# Substitutions in a minibinder against a Bacteroidota ABC transporter ATPase

The target is an ABC transporter ATPase from Bacteroidota.

Target sequence: MSWNNLSPSSKVWIYKANRELTASEQDFIRKELDVFIPQWAAHGNSLFGGAEVVENWFVVLAVDESQTMASGCSIDTSVQFMKALGKELNVDFFDRMNVLISDAGEKKQVHFSEIGNHPEAKIYNPLVSTLGEFTSNWLVPVSESQFA

Starting binder sequence: NRRLRRRLRRLARTMTPHDERQFNYLVQVVMQDYQYFHPRSEAGRMLKPGGIPSPEENLRILEVLEREDPRQFRRSARFVLRVIARDRRRRRQ

The two are predicted to dock like this:
């Protein structure tokens, strides 16, 4: 489900895999997202949501809360969906201690405490929380970031 | 919570720039995760889009969290302190 119609203020949840996903795994995830997103709801109302699989490593969910706000229950449902995906594919989507950097075009996982050791790289900023930030400030040079 | 507050304040007085980056990252991660389930949390609303608050701002976020949800404060503070203590030990070797 594409997020092209969502406002830049939409909330995003970025799930990094603990390894690069294969093309077939990404196709499977996209098919599962096409089922999940239309059914994703809060308080009996469908959320205005979207999702993308990006950079061969990330699943990103987004919700435009201008109509229906996400609830604790609806967020828990999306977390359980991601856990089920991870179990099916033997992938961990919840490792927040390692981040992804791009070093001379090569993607690498780095422990968060070591980000500053890569001033020449770009980082996929794990702390982005809106779609606007995701579309314009997600992949940034380490040296120009708060992680330097 | 009194012991954990004291440990956080001691950490704040002794942080190197490396410790500060770790502290800031860890607080932002735990609070982003907490906000997933508590979207109207006062502490969660203190998270800044597009930036990482200073160590002082992150300590204030934890202070607000302590009043709002003391149990979550304990989990988050223990996590942050444990990770930083482990990293400091590793770097001394």
């Amino acid at each position: 489900m594409s997020w092209n119609n969502l406002s830049p203020s939409s909330k995003v949840w970025i799930y990094k895999a603990n390894r690069e996903l294969t093309a077939s795994e990404q196709d499977f995830i996209r098919k599962e997202l096409d089922v999940f997103i239309p059914q994703w709801a809060a308080h009996g109302n469908s959320l205005f949501g979207g999702a993308e699989v990006v950079e061969n490593w990330f699943v990103v969910l987004a919700v435009d809360e201008s109509q229906t706000m996400a609830s604790g229950c609806s967020i828990d449902t999306s977390v359980q969906f991601m856990k089920a995906l991870g179990k099916e594919l033997n992938v961990d989507f919840f490792d927040r201690m390692n981040v992804l950097i791009s070093d001379a075009g090569e993607k690498k996982q780095v422990h968060f405490s070591e980000i500053g050791n890569h001033p020449e790289a770009k980082i996929y900023n794990p702390l982005v929380s809106t779609l606007g930030e995701f579309t314009s400030n997600w992949l940034v040079p380490v040296s120009e970031s708060q992680f330097a | 919570n009194r012991r954990l507050r004291r440990r956080l304040r001691r950490l704040a007085r002794t942080m190197t720039p490396h410790d500060e980056r770790q502290f800031n990252y860890l607080v932002q991660v735990v609070m982003q995760d907490y906000q997933y389930f508590h979207p109207r949390s006062e502490a969660g609303r203190m998270l800044k889009p597009g930036g990482i608050p200073s160590p002082e701002e992150n300590l204030r976020i934890l202070e607000v969290l302590e009043r709002e949800d003391p149990r979550q404060f304990r989990r988050s503070a223990r996590f942050v302190l444990r990770v930083i203590a482990r990293d400091r030990r590793r770097r001394r070797q």

Every structure here, and every gain, loss or tie, is computed rather than measured.

## 1. Tyr25Phe

Does Tyr25Phe reduce the binder's affinity for the target?

Prediction: Yes, affinity seems to decrease relative to the reference, meaning the best design so far, here the starting binder. Tyr25, in binder helix 2, hydrogen-bonds to the backbone of target Arg96 and lies against target Val99, Phe112, Pro126, Leu127 and Phe147. Phenylalanine, which lacks the hydroxyl, loses the bond and the contacts with Val99 and Pro126. The hydroxyl probably anchors the ring in this hydrophobic patch, and Tyr25 stays.

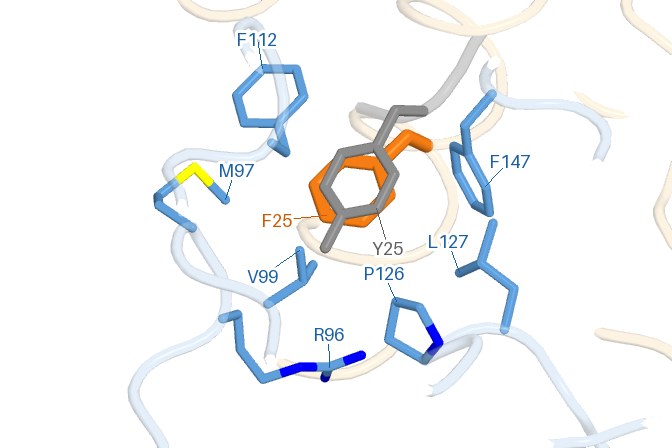
Tyr25Phe, with the old side chain gray, the new one orange and target residues blue, including Arg96, Phe112, Leu127 and Phe147. These views use one predicted model apiece and draw its polar contacts as dashes; the discussion ignores those that don't recur across predictions.

## 2. Leu26Ile

How does Leu26Ile change binding to the target?

Prediction: It should leave binding as is. Either side chain at this helix 2 position rests against target Met97 and Phe112, suggesting that the patch accepts a hydrophobic group of this size with either branching pattern. A tie does not replace the reference, so Leu26 remains.

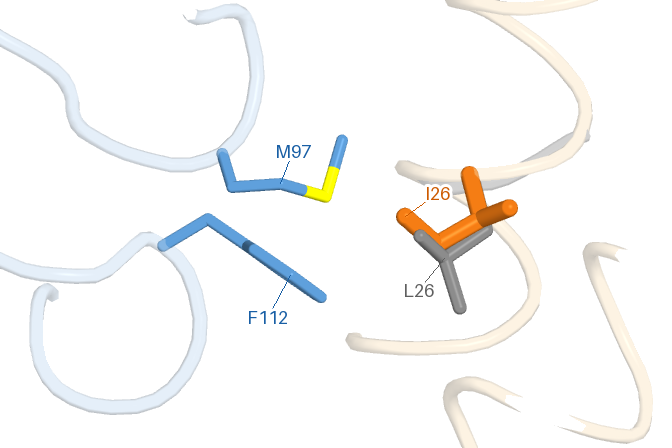
Leu26Ile beside target Met97 and Phe112.

## 3. Gly50Tyr/Ile52Leu

Briefly, what does Gly50Tyr/Ile52Leu do to binding?

Prediction: No appreciable effect is expected. In a binder loop, Gly50 hydrogen-bonds through its backbone to target Glu133. Tyrosine instead lies along target Val128, Glu133 and Asn137 and bonds to the backbones of Glu133 and Asn137. Binder residue 52 touches target Gln146 before and after. The broader contact brings no evident advantage, and neither substitution is kept.

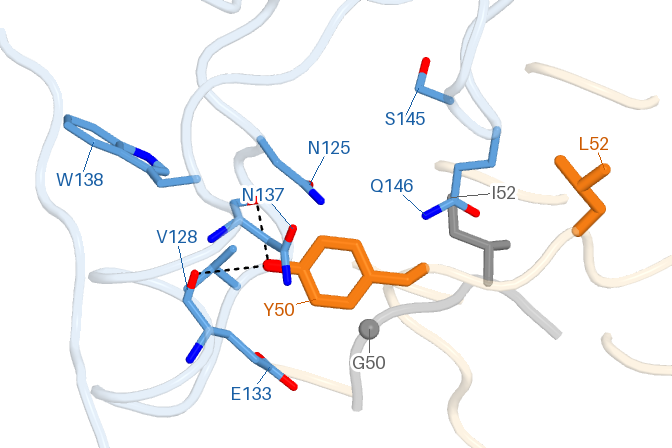
Gly50Tyr/Ile52Leu with target residues including Val128, Glu133, Asn137 and Gln146.

## 4. Arg21Ala/Gln32Asn

Before I put Arg21Ala/Gln32Asn on the order sheet, does it hurt binding?

Prediction: Yes, modelled binding suffers badly. In the reference's helix 2, Arg21 touches target Ala148, while Gln32 hydrogen-bonds to target Arg96 and the backbone of target Leu127. The mutant cannot be placed reliably on the target, so its contacts are unknown. The shorter side chains may fail to reach their partners, but the blame cannot be divided between them. Both substitutions are dropped.

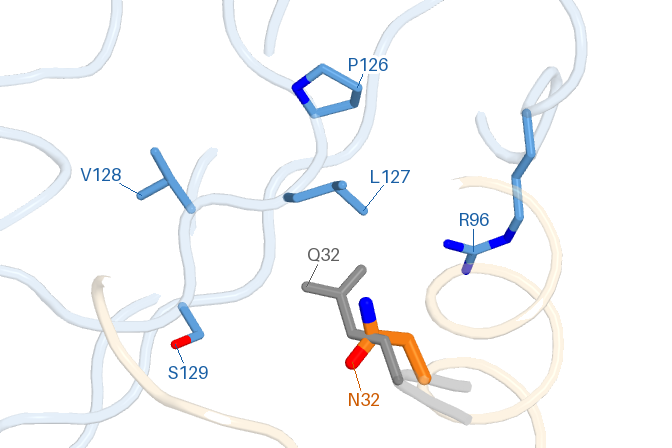
Gln32Asn near target Arg96, Pro126, Leu127, Val128 and Ser129.

## 5. Tyr25His

Which tag fits the Tyr25His mutant: better, worse or tie?

Prediction: Worse, by a wide margin. No trustworthy bound arrangement emerges. Histidine is smaller and more polar than tyrosine, so it plausibly neither reaches the backbone of target Arg96 nor suits the hydrophobic surface around target Phe112 and Leu127. Together with Tyr25Phe, this suggests that the site needs both ring and hydroxyl. The binder keeps Tyr25.

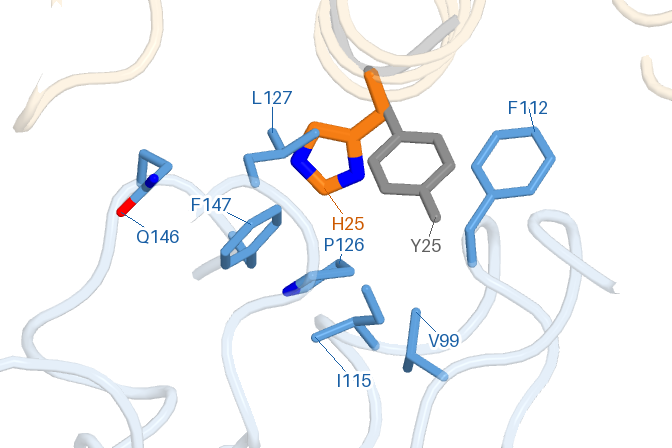
Tyr25His laid onto the reference's pose, with target residues including Val99, Phe112, Pro126, Leu127 and Phe147.

## 6. Asp33Glu

Does Asp33Glu reduce the binder's affinity for the target?

Prediction: No, affinity seems steady. Asp33, in binder helix 2, forms a salt bridge with target Arg96. Glutamate carries the same charge on a longer arm and finds no lasting partner. The bridge may therefore contribute little, as is common for charge pairs that compete with water. Asp33 is retained.

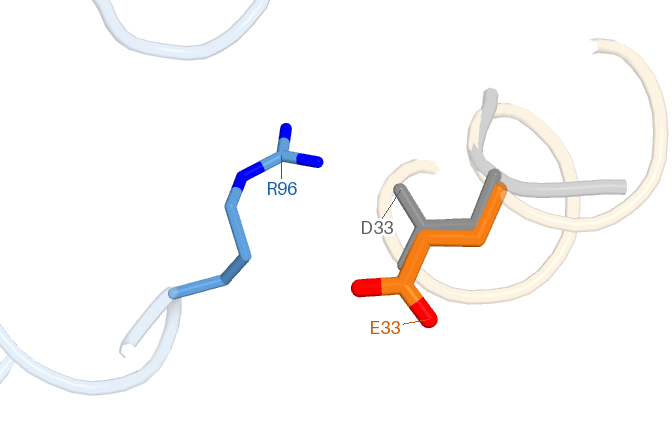
Asp33Glu beside target Arg96.

## 7. Arg40Trp

In short, how does Arg40Trp change binding?

Prediction: It leaves computed binding about where it was. Arg40, in a binder loop, only grazes target Met69, whereas tryptophan settles against it. An aromatic ring generally suits methionine, but this contact yields no clear benefit, and the reference stands.

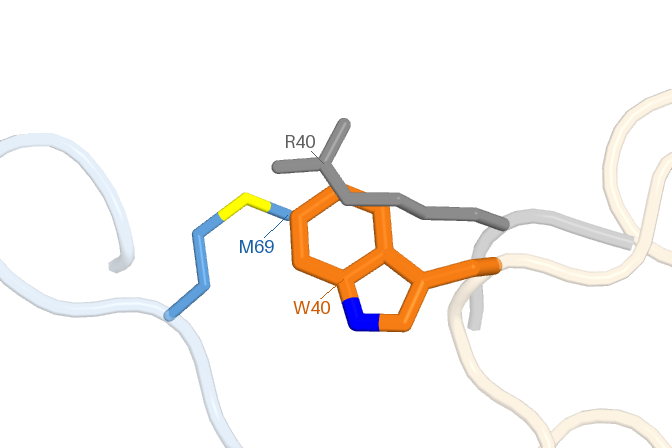
Arg40Trp beside target Met69.

## 8. Phe37Ser

Briefly: Phe37Ser and binding?

Prediction: Essentially no effect. Phe37, in binder helix 2, lies against target Asp76 and Val79, while the small serine merely brushes target Ile75 and Asp76. Losing the ring costs little, perhaps because a nonpolar group is an indifferent partner for a carboxylate. The serine is not adopted.

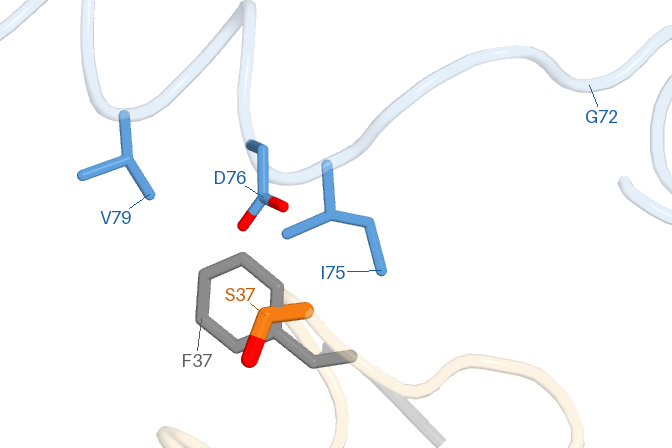
Phe37Ser with target Gly72, Ile75, Asp76 and Val79.

## 9. Gln28Ala

Before I order Gln28Ala, does it hurt binding to the target?

Prediction: No, it looks essentially neutral. Glutamine and alanine both touch target Leu127 from binder helix 2, so the part of the side chain nearest the backbone may be enough for that contact. Gln28 stays.

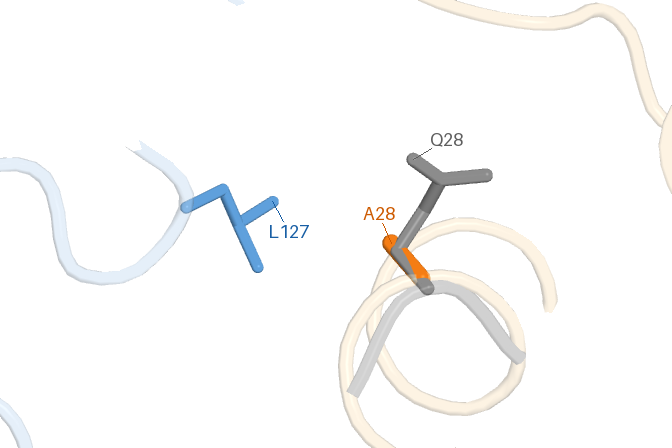
Gln28Ala beside target Leu127.

## 10. Phe37Tyr

Is the Phe37Tyr mutant better, worse or a tie?

Prediction: Better. Where phenylalanine rests on target Asp76 and Val79, tyrosine sits against target Gly72 and Ile75 and hydrogen-bonds to Asp76. The hydroxyl probably gives the carboxylate a partner while the ring covers the target helix. Binder Gln32 and Tyr36 also gain bonds to the backbones of target Val128 and Val12, respectively, though these appear in the neutral Gly50Tyr/Ile52Leu mutant too. Phe37Tyr enters the reference.

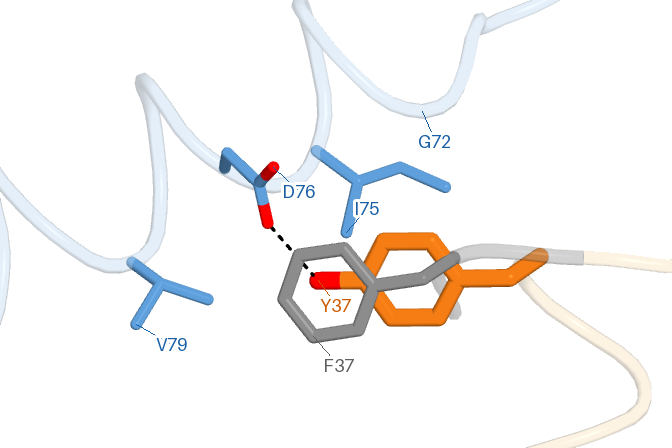
Phe37Tyr with target Gly72, Ile75, Asp76 and Val79.

## 11. Tyr37His

Does Tyr37His reduce the binder's affinity for the target?

Prediction: Yes, affinity seems to decrease. Histidine keeps a hydrogen bond to target Asp76 but loses contact with target Gly72 and Ile75, and binder Gln32 lets go of the target Val128 backbone. Tyrosine's advantage thus appears to lie in combining packing with the bond, which phenylalanine, serine and histidine each fail to do. Tyr37 remains.

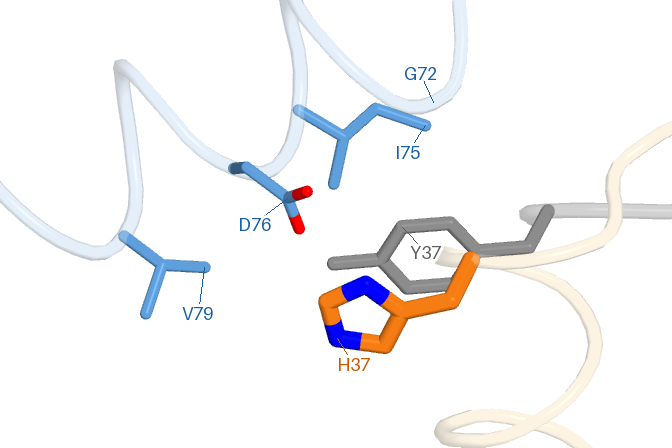
Tyr37His with target Gly72, Ile75, Asp76 and Val79.

## 12. Gln22Asn

How does Gln22Asn change binding?

Prediction: It boosts modelled binding. Both amides lie against target Phe112 and Ser113 from binder helix 2. Elsewhere, binder Gln32 and Tyr36 lose their bonds to target Val128 and Val12, and binder Tyr37 loses touch with target Gly72. The shorter side chain may fit more comfortably, but the contacts do not explain the gain. Asn22 joins Tyr37 in the reference.

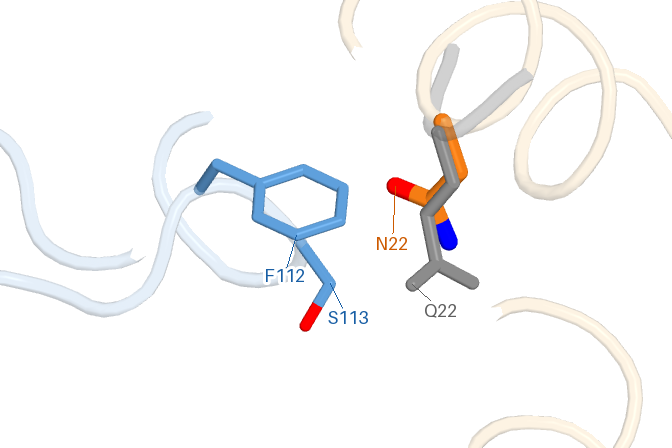
Gln22Asn beside target Phe112 and Ser113.

## 13. Arg21Asn/Asn22Met

Briefly, what does Arg21Asn/Asn22Met do to binding?

Prediction: It is expected to impair it severely. Binder Arg21 now leans on target Phe147, a contact that asparagine does not hold. Methionine at position 22 still meets target Phe112 and Ser113, and binder Ile52 picks up target Leu127. This and Arg21Ala/Gln32Asn both remove Arg21 and fare very poorly, hinting that its long side chain matters, although neither isolates it. The reference is unchanged.

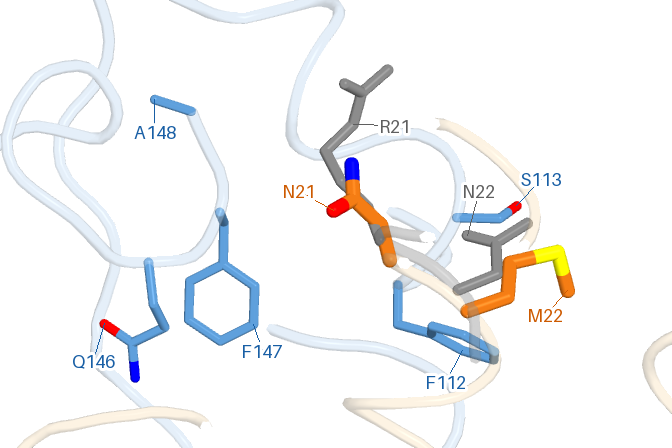
Arg21Asn/Asn22Met with target Phe112, Ser113, Gln146, Phe147 and Ala148.

## 14. Ser54Thr

Before Ser54Thr goes on the order sheet, does it hurt binding?

Prediction: No, it should be essentially neutral. Neither residue at this binder loop position keeps in contact with the target, so the added methyl group presumably has little to act on. Ser54 stays.

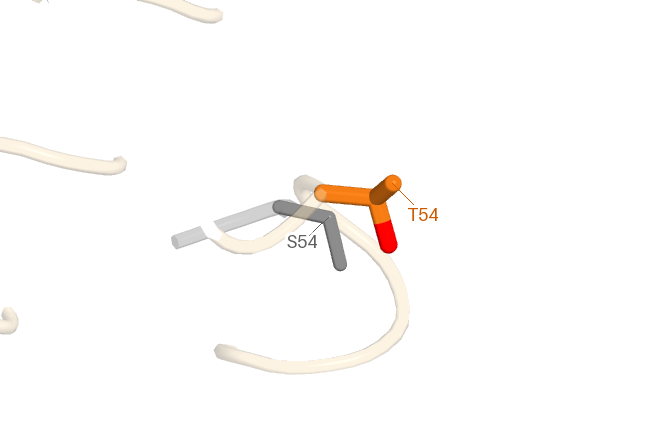
Ser54Thr, with no target residue near enough to be drawn.

## 15. Asn22Val/Phe79Leu

How would you tag Asn22Val/Phe79Leu: better, worse or tie?

Prediction: Worse. Valine preserves position 22's contacts with target Phe112 and Ser113, but leucine in binder helix 5 gives up Phe79's contact with target Met97. Binder Arg21, Tyr25 and Gly50 also part from target Phe147, Leu127 and Glu133, respectively, although the bonds to the target backbone at Val128 and Val12 return. The missing ring or valine's poor fit in helices could be responsible. Neither substitution is carried forward.

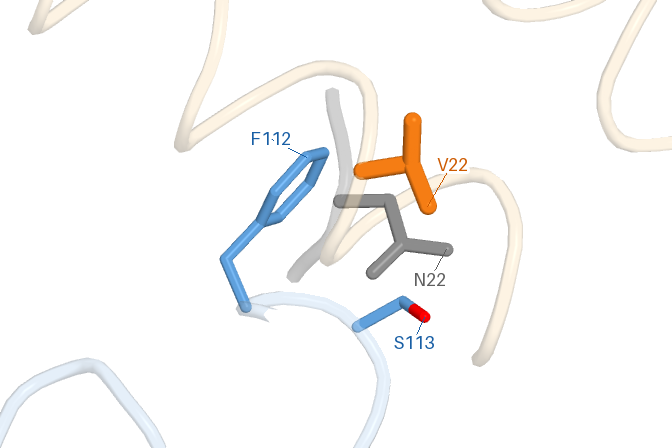
Asn22Val beside target Phe112 and Ser113.

## 16. Arg90Tyr

Does Arg90Tyr reduce the binder's affinity for the target?

Prediction: No, affinity seems steady. Arg90, in binder helix 5, makes a salt bridge with target Glu114, which the uncharged tyrosine hardly reaches. This charge pair also appears dispensable. The tyrosine is not adopted.

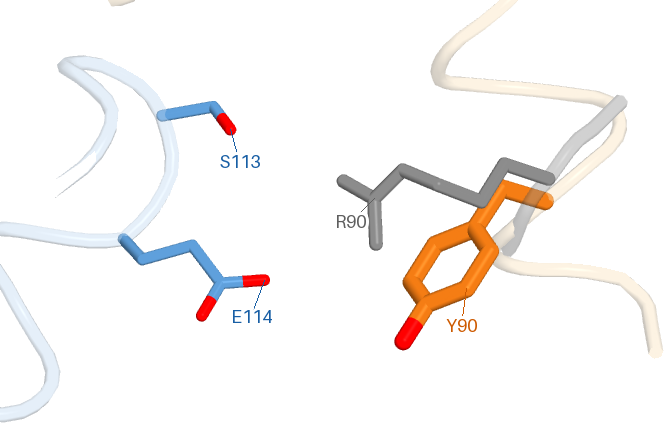
Arg90Tyr near target Ser113 and Glu114.

## 17. Ile61Met/Arg90Lys

In short, how does Ile61Met/Arg90Lys change binding?

Prediction: It boosts computed binding. Position 61, in binder helix 4, has no stable target contact before or after, and lysine at position 90 loses the salt bridge to target Glu114. Elsewhere, binder Gln28 gains a hydrogen bond to target Gln146, binder Tyr36 meets target Lys11 and bonds to the target Val12 backbone, and binder Gln32 loses its packing against target Leu127. The benefit may be indirect, through how the helices settle, and cannot be assigned to either substitution alone. Both enter the reference.

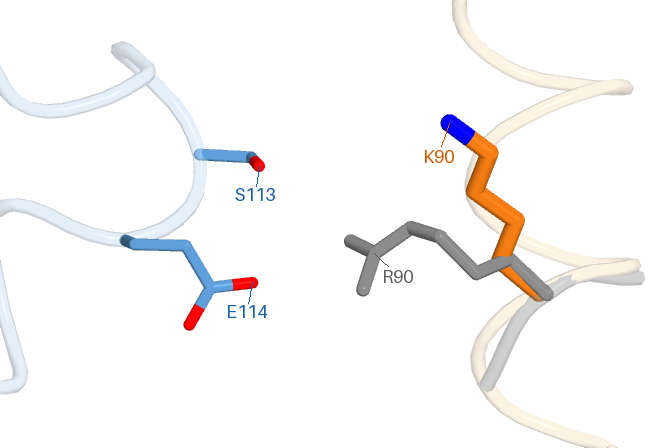
Arg90Lys near target Ser113 and Glu114.

## 18. His18Tyr

Briefly: His18Tyr and binding?

Prediction: No real effect is expected. Either ring touches target Ser113 from binder helix 2, and the larger tyrosine finds no additional partner. His18 stays.

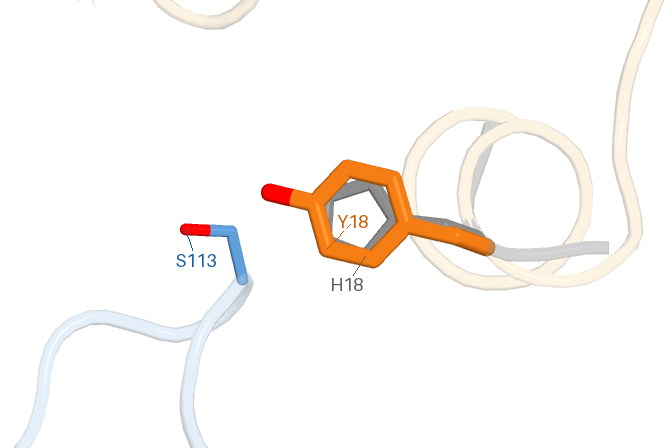
His18Tyr beside target Ser113.

## What does this target want from a binder?

The best design carries Gln22Asn/Phe37Tyr/Ile61Met/Arg90Lys. It is predicted to be far better than the starting binder, and its interface is modelled with confidence.

Final binder sequence: NRRLRRRLRRLARTMTPHDERNFNYLVQVVMQDYQYYHPRSEAGRMLKPGGIPSPEENLRMLEVLEREDPRQFRRSARFVLRVIARDRRKRRQ

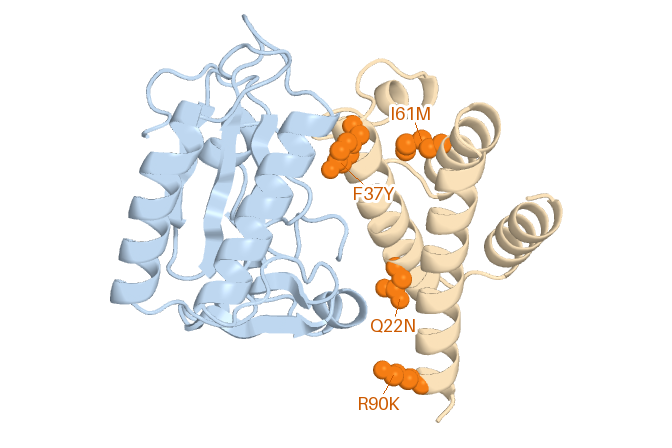
The whole final complex, with the target pale blue, the binder pale orange and side chains that differ from the start as orange spheres.

The predictions favor an interface carried by binder helix 2, with tyrosines that both pack and hydrogen-bond. Binder Tyr25 lies among target Phe112, Pro126, Leu127 and Phe147 while bonding to the target Arg96 backbone, and binder Tyr37 covers target Gly72 and Ile75 while bonding to target Asp76. In the same helix, asparagine is preferred to glutamine at position 22, and either leucine or isoleucine serves at 26. Off the interface, binder Met61 and Lys90 are favored as a pair.

The predictions argue against phenylalanine or histidine in place of either tyrosine. They also suggest keeping the binder's long Arg21, hydrogen-bonding Gln32 and aromatic Phe79, though that evidence comes only from double mutants. The salt bridges from binder positions 33 and 90 seem to matter little, and larger aromatic side chains at 18, 40 or 50 bring no predicted gain in the mutants tried.